# Mutating a nanobody against a ferredoxin subunit

The target, an alphaproteobacterial non-heme iron oxygenase ferredoxin subunit: MERRLPQFEHASTRICAVSDIPEDDGLKVEFPDRSPLAVWLVEDKVFVTDDTCTHGQASLTDGGMLDGFIIECGLHLGAFDIRDGRVESAPCTKPLTVYAASVLDGDVYADLVTLVEIERHHG

The starting nanobody, numbered sequentially rather than by an antibody scheme: QVQLVESGGGLVRTGGSLRLSCAASGSISSILKVKWYRQAPGLQREWIATIFNPDRLRYASSVEGRFTGSRENEETVYLYLNNLEPEDTAVYYCEVYILSDGKNYWGQGTQVTVSS

Computed backbone of the complex, before any changes:
């Protein structure tokens, strides 16, 4: 069983404060040089994903609905599990990108270098 | 341009009811998702309800069982406030996501005041 590899080529970036994550939905976090991220807090665990649905261009935080660990896109009714990005319903076929995240002193961190690499490939 | 108007607020006694409405106008497609918030003086904005479609509704624990959302049509949604208490006194706002614009819009709010 392999683990996530803590490599120096991947740097953690502060994303947001845990206290900023809404109870009802996710927090959209904007960046100047990449597409937005979505940060979710469910059962006291933090998850970081892309905010853009892989089937359409819709924002998951703006136009979607979170129910448990499942985020449903409002545009085409596709759904993803926020824990690993797997597709939960059609018409989506491409998984949602999920980023390794951690909490330190009340702040959420994620691998920004990994996010940049994944963002380029997702387009 | 999209204009968003909340209405239906007012003064009501404890235990009373109100119906708030959130109406969008302008050159837009249907409202995709509506979130209701409230803000009492000196406090942070509090999320209270999300209406995603007629069958998908979520409520904050503070209002669950007392507040009910519904979609009237593509341009108007309602929030029914029942069994109101003085602690429900606030300005109520709707936030709507309009898919054709890819944007969220806020109204100016409607005041709800609950007297003992």
């Amino acid at each position: 069983m392999e683990r996530r590899l803590p490599q120096f080529e991947h740097a953690s970036t502060r994303i947001c404060a845990v206290s900023d994550i809404p109870e009802d939905d996710g927090l959209k976090v904007e960046f100047p040089d990449r597409s937005p991220l979505a940060v979710w807090l469910v059962e006291d665990k933090v998850f970081v994903t892309d905010d853009t649905c892989t089937h359409g261009q819709a924002s998951l935080t703006d136009g979607g609905m979170l129910d448990g660990f499942i985020i449903e896109c409002g545009l085409h009714l596709g759904a993803f599990d926020i824990r690993d990005g797997r597709v939960e319903s059609a018409p989506c076929t491409k998984p949602l990108t999920v980023y390794a995240a951690s909490v330190l002193d009340g702040d959420v961190y994620a691998d920004l270098v990994t996010l940049v690499e994944i963002e380029r490939h997702h387009g | 341009q999209v204009q968003l108007v909340e209405s239906g607020g007012g003064l009501v006694r404890t235990g009373g009811s109100l119906r708030l409405s959130c109406a969008a106008s302008g050159s837009i497609s249907s409202i995709l998702k509506v979130k209701w918030y409230r803000q009492a003086p000196g406090l942070q904005r509090e999320w209270i309800a999300t209406i995603f479609n007629p069958d998908r509704l979520r409520y904050a624990s503070s209002v669950e069982g007392r507040f009910t959302g519904s979609r009237e049509n593509e341009e108007t949604v309602y929030l029914y406030l029942n069994n109101l208490e003085p602690e429900d006194t606030a300005v109520y706002y709707c936030e709507v996501y309009i898919l054709s614009d890819g944007k969220n819009y806020w109204g100016q709010g409607t005041q709800v005041t609950v007297s003992s």

The target site combines acidic loops (Glu23, Asp24, Asp25, Asp62), exposed backbone (Thr61, Gly63, Gly64, Gly74), hydrophobic residues (Met65, Leu66, Leu75, Leu77) and the strand carboxylates Asp67 and Glu72. All structures and binding outcomes here are computed predictions, not measurements. Each step mutates the best binder so far, called the parent.

## Step 1: Phe52Met

Q: Is Phe52Met expected to enhance or reduce affinity?

A: It is expected to enhance it, and becomes the parent. In CDR2, phenylalanine lies against target Gly64 and Met65. Methionine keeps both and also reaches Glu72 and Gly74, perhaps because a flexible chain follows this surface better than a rigid ring.

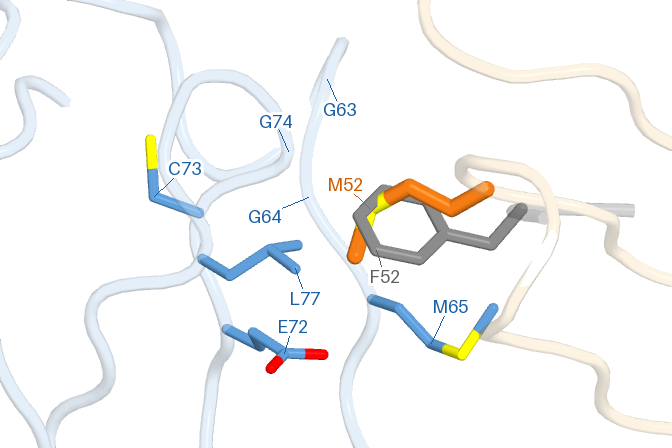
Phe52Met near Gly64, Met65 and Glu72, with the old side chain gray, the new orange and target residues blue. Throughout, dashed lines are the polar contacts of just the one model drawn; a bond that most other predictions lack is treated as absent in the text.

## Step 2: Lys35Arg

Q: What is the predicted verdict on Lys35Arg: help, hindrance or neither?

A: A major hindrance. Lys35 in CDR1 forms salt bridges with target Asp24 and Asp25, whereas the variant cannot be placed reliably. The charge is unchanged, so arginine's bulkier tip may fit poorly.

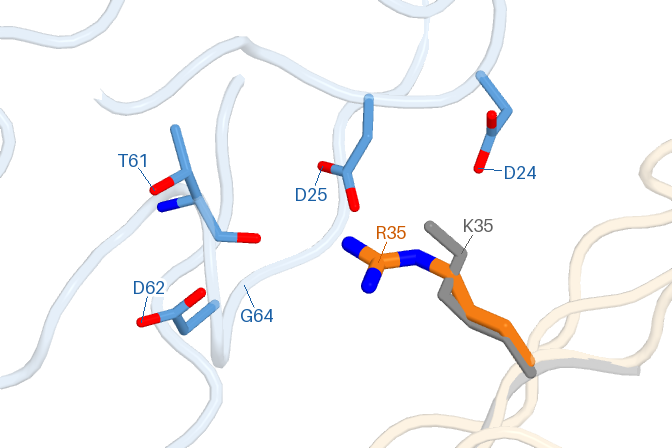
Lys35Arg, overlaid on the parent's pose, near target Asp24 and Asp25.

## Step 3: Leu32Met and Tyr97Asp

Q: Is this pair predicted to retain less affinity than the parent?

A: Yes, far less. Leu32 in CDR1 covers target Gly63 and Gly74, and Tyr97 in CDR3 covers Asp62 and Gly63. The variant has no dependable binding arrangement. Aspartate could repel Asp62, but neither mutation is tested alone.

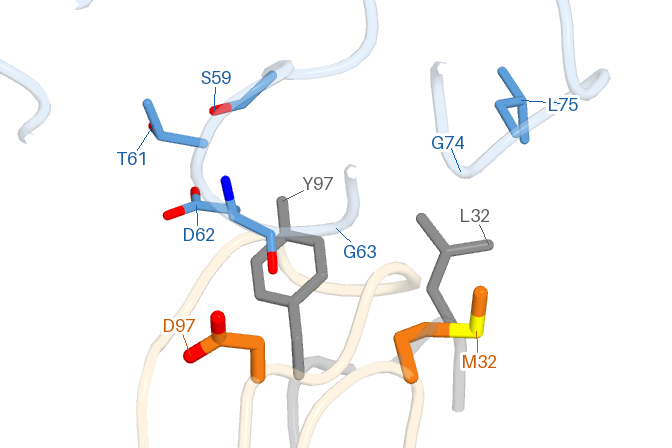
Tyr97Asp and Leu32Met near target Asp62, Gly63 and Gly74.

## Step 4: Pro54Asn, Arg58Lys, Ser100Glu and Asn104His

Q: Are these mutations predicted to make the binder stickier?

A: Yes, and all four carry forward. Unlike proline, Asn54 engages the target, hydrogen-bonding to Glu72 and touching Leu77. Lys58 keeps arginine's backbone bond to target Leu66 and adds one to Asp24. His104 in CDR3 keeps the hydrogen bond to target Asp62 and adds packing. Position 100 has no steady contact either way. This step cannot apportion the credit.

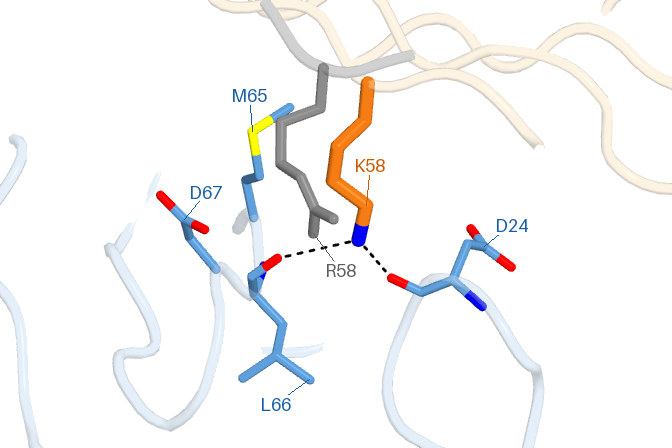
Arg58Lys near target Asp24, Met65, Leu66 and Asp67.

## Step 5: Met52Glu

Q: How does Met52Glu fare in the prediction?

A: Much worse. Methionine rests on target Gly64 and Met65, while the glutamate variant finds no convincing placement. Burying a carboxylate against nonpolar surface, near target Glu72, is probably costly.

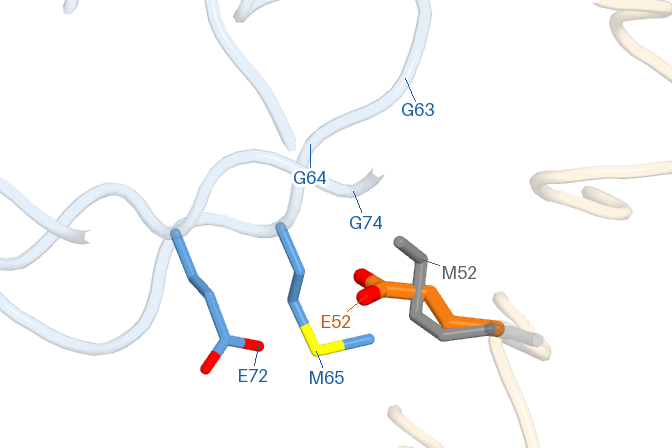
Met52Glu, overlaid on the parent's pose, near target Gly64, Met65 and Glu72.

## Step 6: Arg56Tyr and Lys58Arg

Q: Is this CDR2 pair expected to enhance or reduce affinity?

A: It is expected to reduce it. Tyr56 gives up salt bridges with target Asp67 and Glu72 for packing and a backbone bond at Leu66. Arg58 pairs with Asp67 but loses lysine's bonds to the target's Asp24 and Leu66 backbone. The new contacts apparently fail to repay the old.

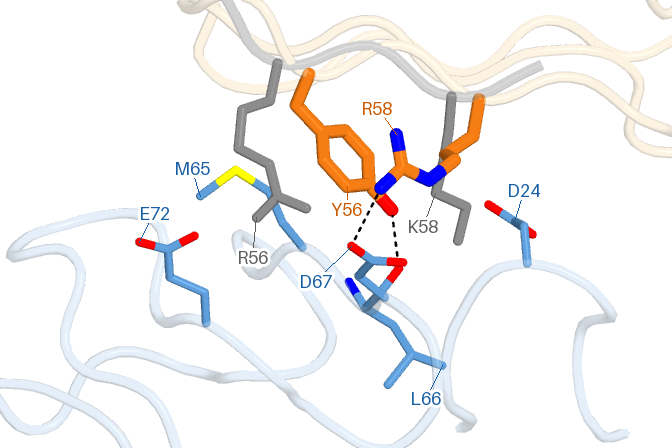
Arg56Tyr and Lys58Arg near target Asp24, Leu66, Asp67 and Glu72.

## Step 7: Arg56Gln

Q: Is Arg56Gln a predicted help, a hindrance or neither?

A: Neither, so the parent stays. Glutamine loses both salt bridges but still lies on target Met65 and hydrogen-bonds to Glu72. Positive charge seems dispensable here, so its loss alone probably does not explain step 6.

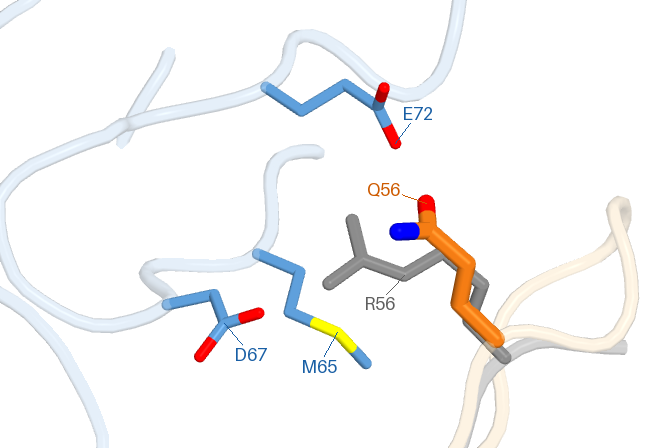
Arg56Gln near target Met65, Asp67 and Glu72.

## Step 8: Leu57Phe

Q: Is Leu57Phe expected to retain less affinity than the parent?

A: No, about the same, and it is not kept. Both side chains merely graze target Met65 from CDR2, so the ring probably has little to bury.

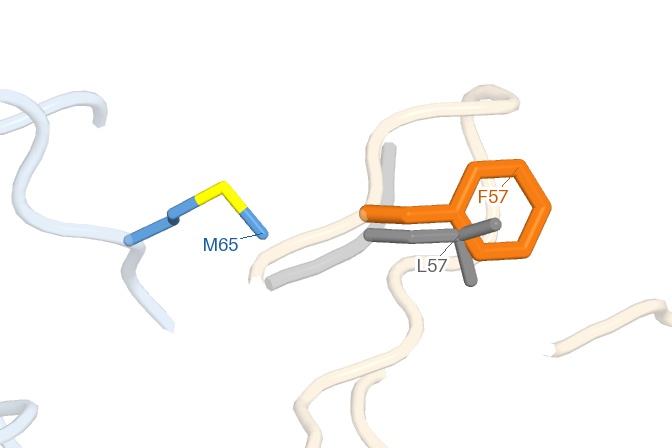
Leu57Phe near target Met65.

## Step 9: Leu32His and Asn53Phe

Q: Does this pair make the modelled binder stickier?

A: Yes, and it becomes the parent. Leu32 only rests on target Gly63, whereas histidine packs against Gly63 and Gly74 and hydrogen-bonds to both backbones, which glycine leaves accessible. In CDR2, Asn53 skims target Gly74, while phenylalanine finds a hydrophobic partner in Leu77. Either or both could supply the gain.

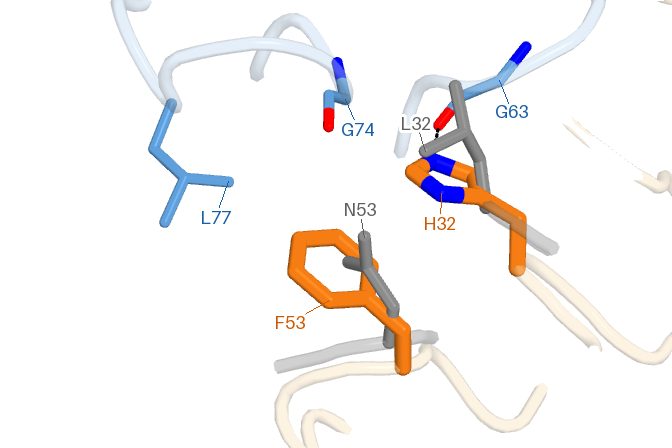
Leu32His and Asn53Phe near target Gly63, Gly74 and Leu77.

## Step 10: His32Leu, Met52Phe, Phe53Asn and His104Asn

Q: How is this variant predicted to fare against the parent?

A: Far worse, with its position on the target uncertain. These reversions remove side chains contacting target Gly63, Gly74, Met65, Leu77 and Asp62. They undo parts of every gain so far, so no single one can be blamed.

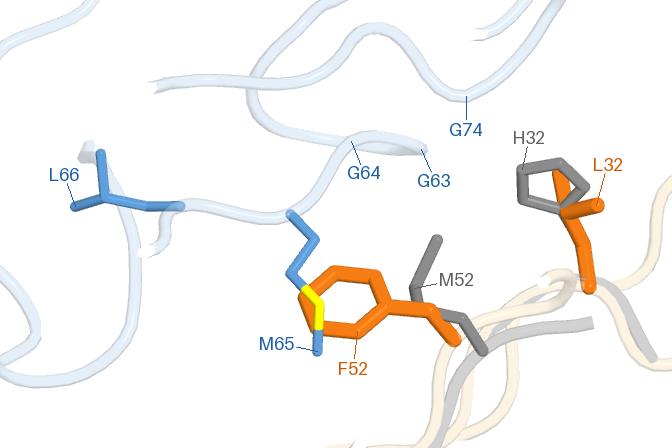
Met52Phe and His32Leu, overlaid on the parent's pose, near target Gly63, Met65 and Gly74.

## Step 11: Arg56Ile, Leu57Val, Lys58Val and Tyr97His

Q: Is this set expected to enhance or reduce affinity?

A: It is expected to reduce it sharply, and no trustworthy complex emerges. Isoleucine and valine cannot supply the polar bonds that Arg56 and Lys58 make with target Asp67, Glu72, Asp24 and Leu66. The smaller ring at 97 may also contribute.

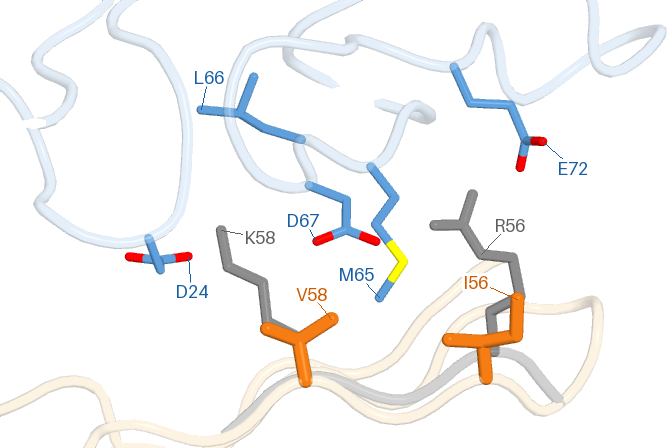
Lys58Val and Arg56Ile, overlaid on the parent's pose, near target Asp24, Leu66, Asp67 and Glu72.

## Step 12: Lys35Thr, Phe53Tyr, Asn54Tyr and Tyr97Gln

Q: What is the computed verdict on these mutations?

A: A severe hindrance, leaving the docking unresolved. Short, neutral threonine cannot form salt bridges with target Asp24 and Asp25, and glutamine removes the ring over Asp62 and Gly63. Both are plausible causes, as is crowding by the tyrosines near target Leu77.

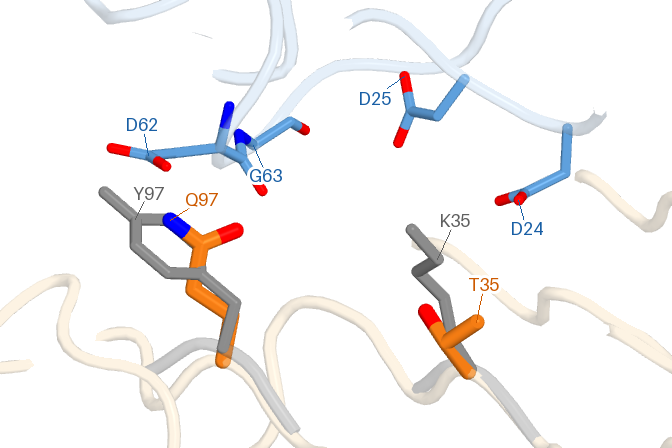
Tyr97Gln and Lys35Thr, overlaid on the parent's pose, near target Asp24, Asp25, Asp62 and Gly63.

## Step 13: Val34Ile, Lys58Arg, Tyr97Phe and His104Asn

Q: Is this variant predicted to retain less affinity?

A: Yes, much less. Position 34 has no steady target contact either way, Arg58 keeps lysine's backbone bonds, and Phe97 packs as tyrosine does. The visible loss is at 104, where asparagine hardly reaches target Asp62, making it the leading suspect.

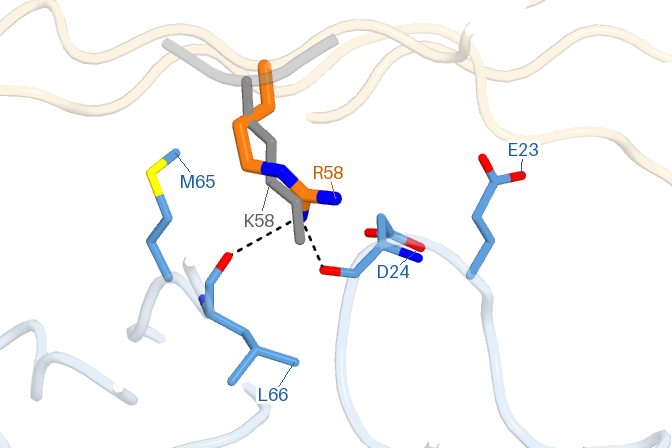
Lys58Arg near target Asp24, Met65 and Leu66.

## Step 14: Met52Thr

Q: Is Met52Thr expected to make the binder stickier?

A: No, less sticky. Both residues touch target Met65, so the contacts do not explain the drop. Short, branched threonine may fill the space less well.

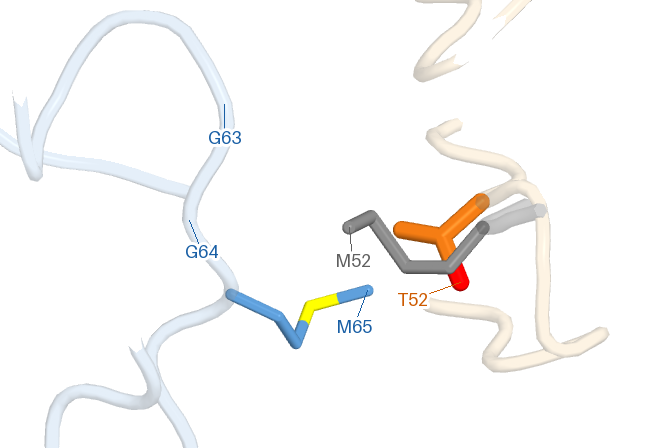
Met52Thr near target Gly64 and Met65.

## Step 15: His104Asn

Q: How does His104Asn alone fare in the prediction?

A: Far worse. Histidine both hydrogen-bonds to and packs against target Asp62, while asparagine only brushes it. This mutation could by itself account for the declines in steps 10 and 13, and it suggests that His104 contributes to step 4's gain.

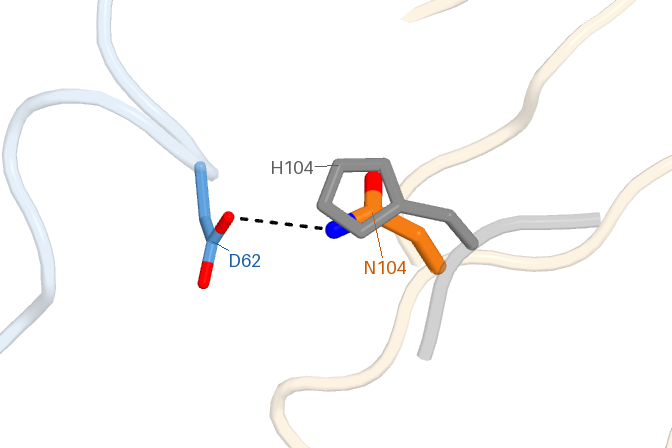
His104Asn near target Asp62.

## Step 16: Asn54Pro

Q: Is Asn54Pro expected to enhance or reduce affinity?

A: It is expected to reduce it. Asn54 now only grazes target Glu72 and Leu77, but with proline other contacts disappear too: binder His32 to target Gly74, Phe53 to Leu77, and Arg56 to Asp67. Proline's constrained backbone may shift CDR2 and its neighbors.

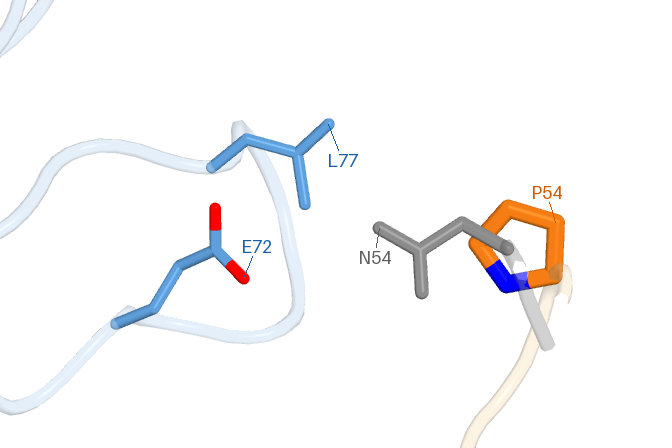
Asn54Pro near target Glu72 and Leu77.

## Step 17: Phe53Trp and Tyr97Lys

Q: Is this pair a predicted help, a hindrance or neither?

A: A large hindrance, with no credible bound orientation. Tryptophan may be too big for phenylalanine's place on target Leu77. Lysine could complement target Asp62 but lacks tyrosine's flat packing face. Their effects cannot be separated.

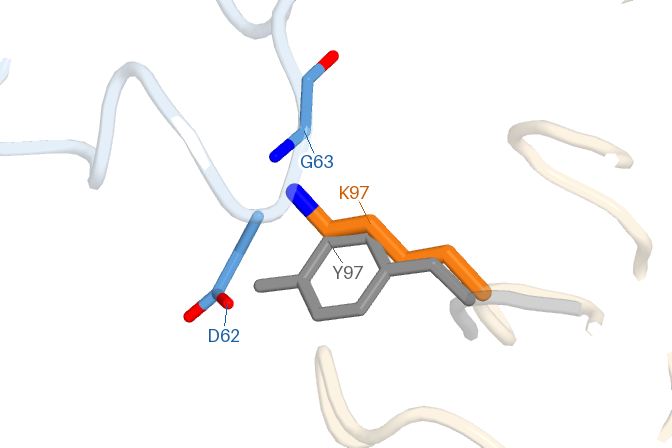
Tyr97Lys, overlaid on the parent's pose, near target Asp62 and Gly63.

## Step 18: Gly102Lys

Q: Is Gly102Lys predicted to retain less affinity?

A: No, about the same, and the parent stays. Neither residue makes steady target contact from this CDR3 position, so the added charge seems to lack a partner.

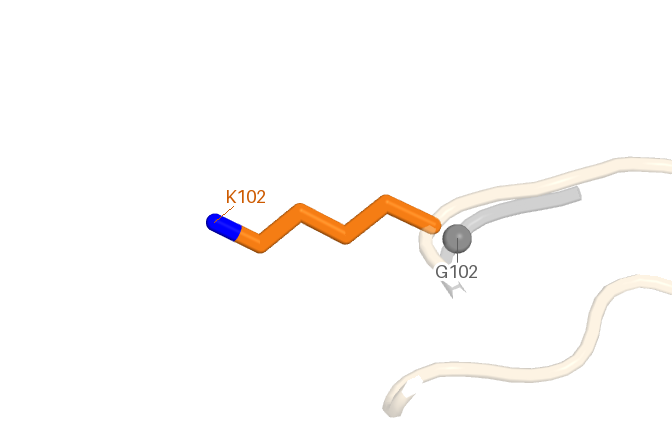
Gly102Lys, with no target residue close enough to draw.

## The final design

The best design comes from step 9: QVQLVESGGGLVRTGGSLRLSCAASGSISSIHKVKWYRQAPGLQREWIATIMFNDRLKYASSVEGRFTGSRENEETVYLYLNNLEPEDTAVYYCEVYILEDGKHYWGQGTQVTVSS

It carries Leu32His, Phe52Met, Asn53Phe, Pro54Asn, Arg58Lys, Ser100Glu and Asn104His. It is predicted to bind far better than the start, with moderate confidence in the modelled interface.

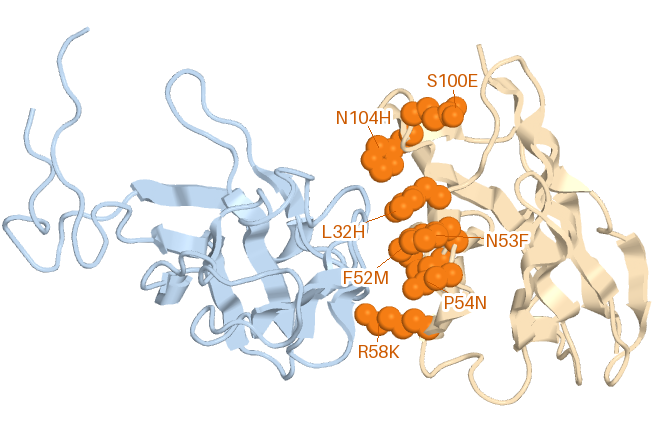
The final complex, with the target pale blue, the binder pale orange and side chains differing from the start as orange spheres.

## What this target wants

Single mutations give the clearest evidence. The predictions favor binder Lys35 against target Asp24 and Asp25, His104 against Asp62, a flexible, hydrophobic Met52 on Met65, and asparagine over proline at 54. Binder position 56 accepts arginine or glutamine, both able to bond to target Glu72.

With less direct support, they favor binder His32 bonding to the target's glycine backbone, Phe53 on Leu77, and Lys58 reaching the Asp24 and Leu66 backbone. Binder Tyr97 is worth keeping over target Asp62 and Gly63: every variant replacing it fares far worse, though it never changes alone. Binder Lys33, which pairs with target Asp25 and bonds to the loop backbone around Asp62, looks central but is untested.

The predictions argue against arginine at binder position 35, glutamate or threonine at 52, and asparagine at 104. Adding bulk at 57 or charge at 102, where the target is scarcely within reach, brings no expected gain.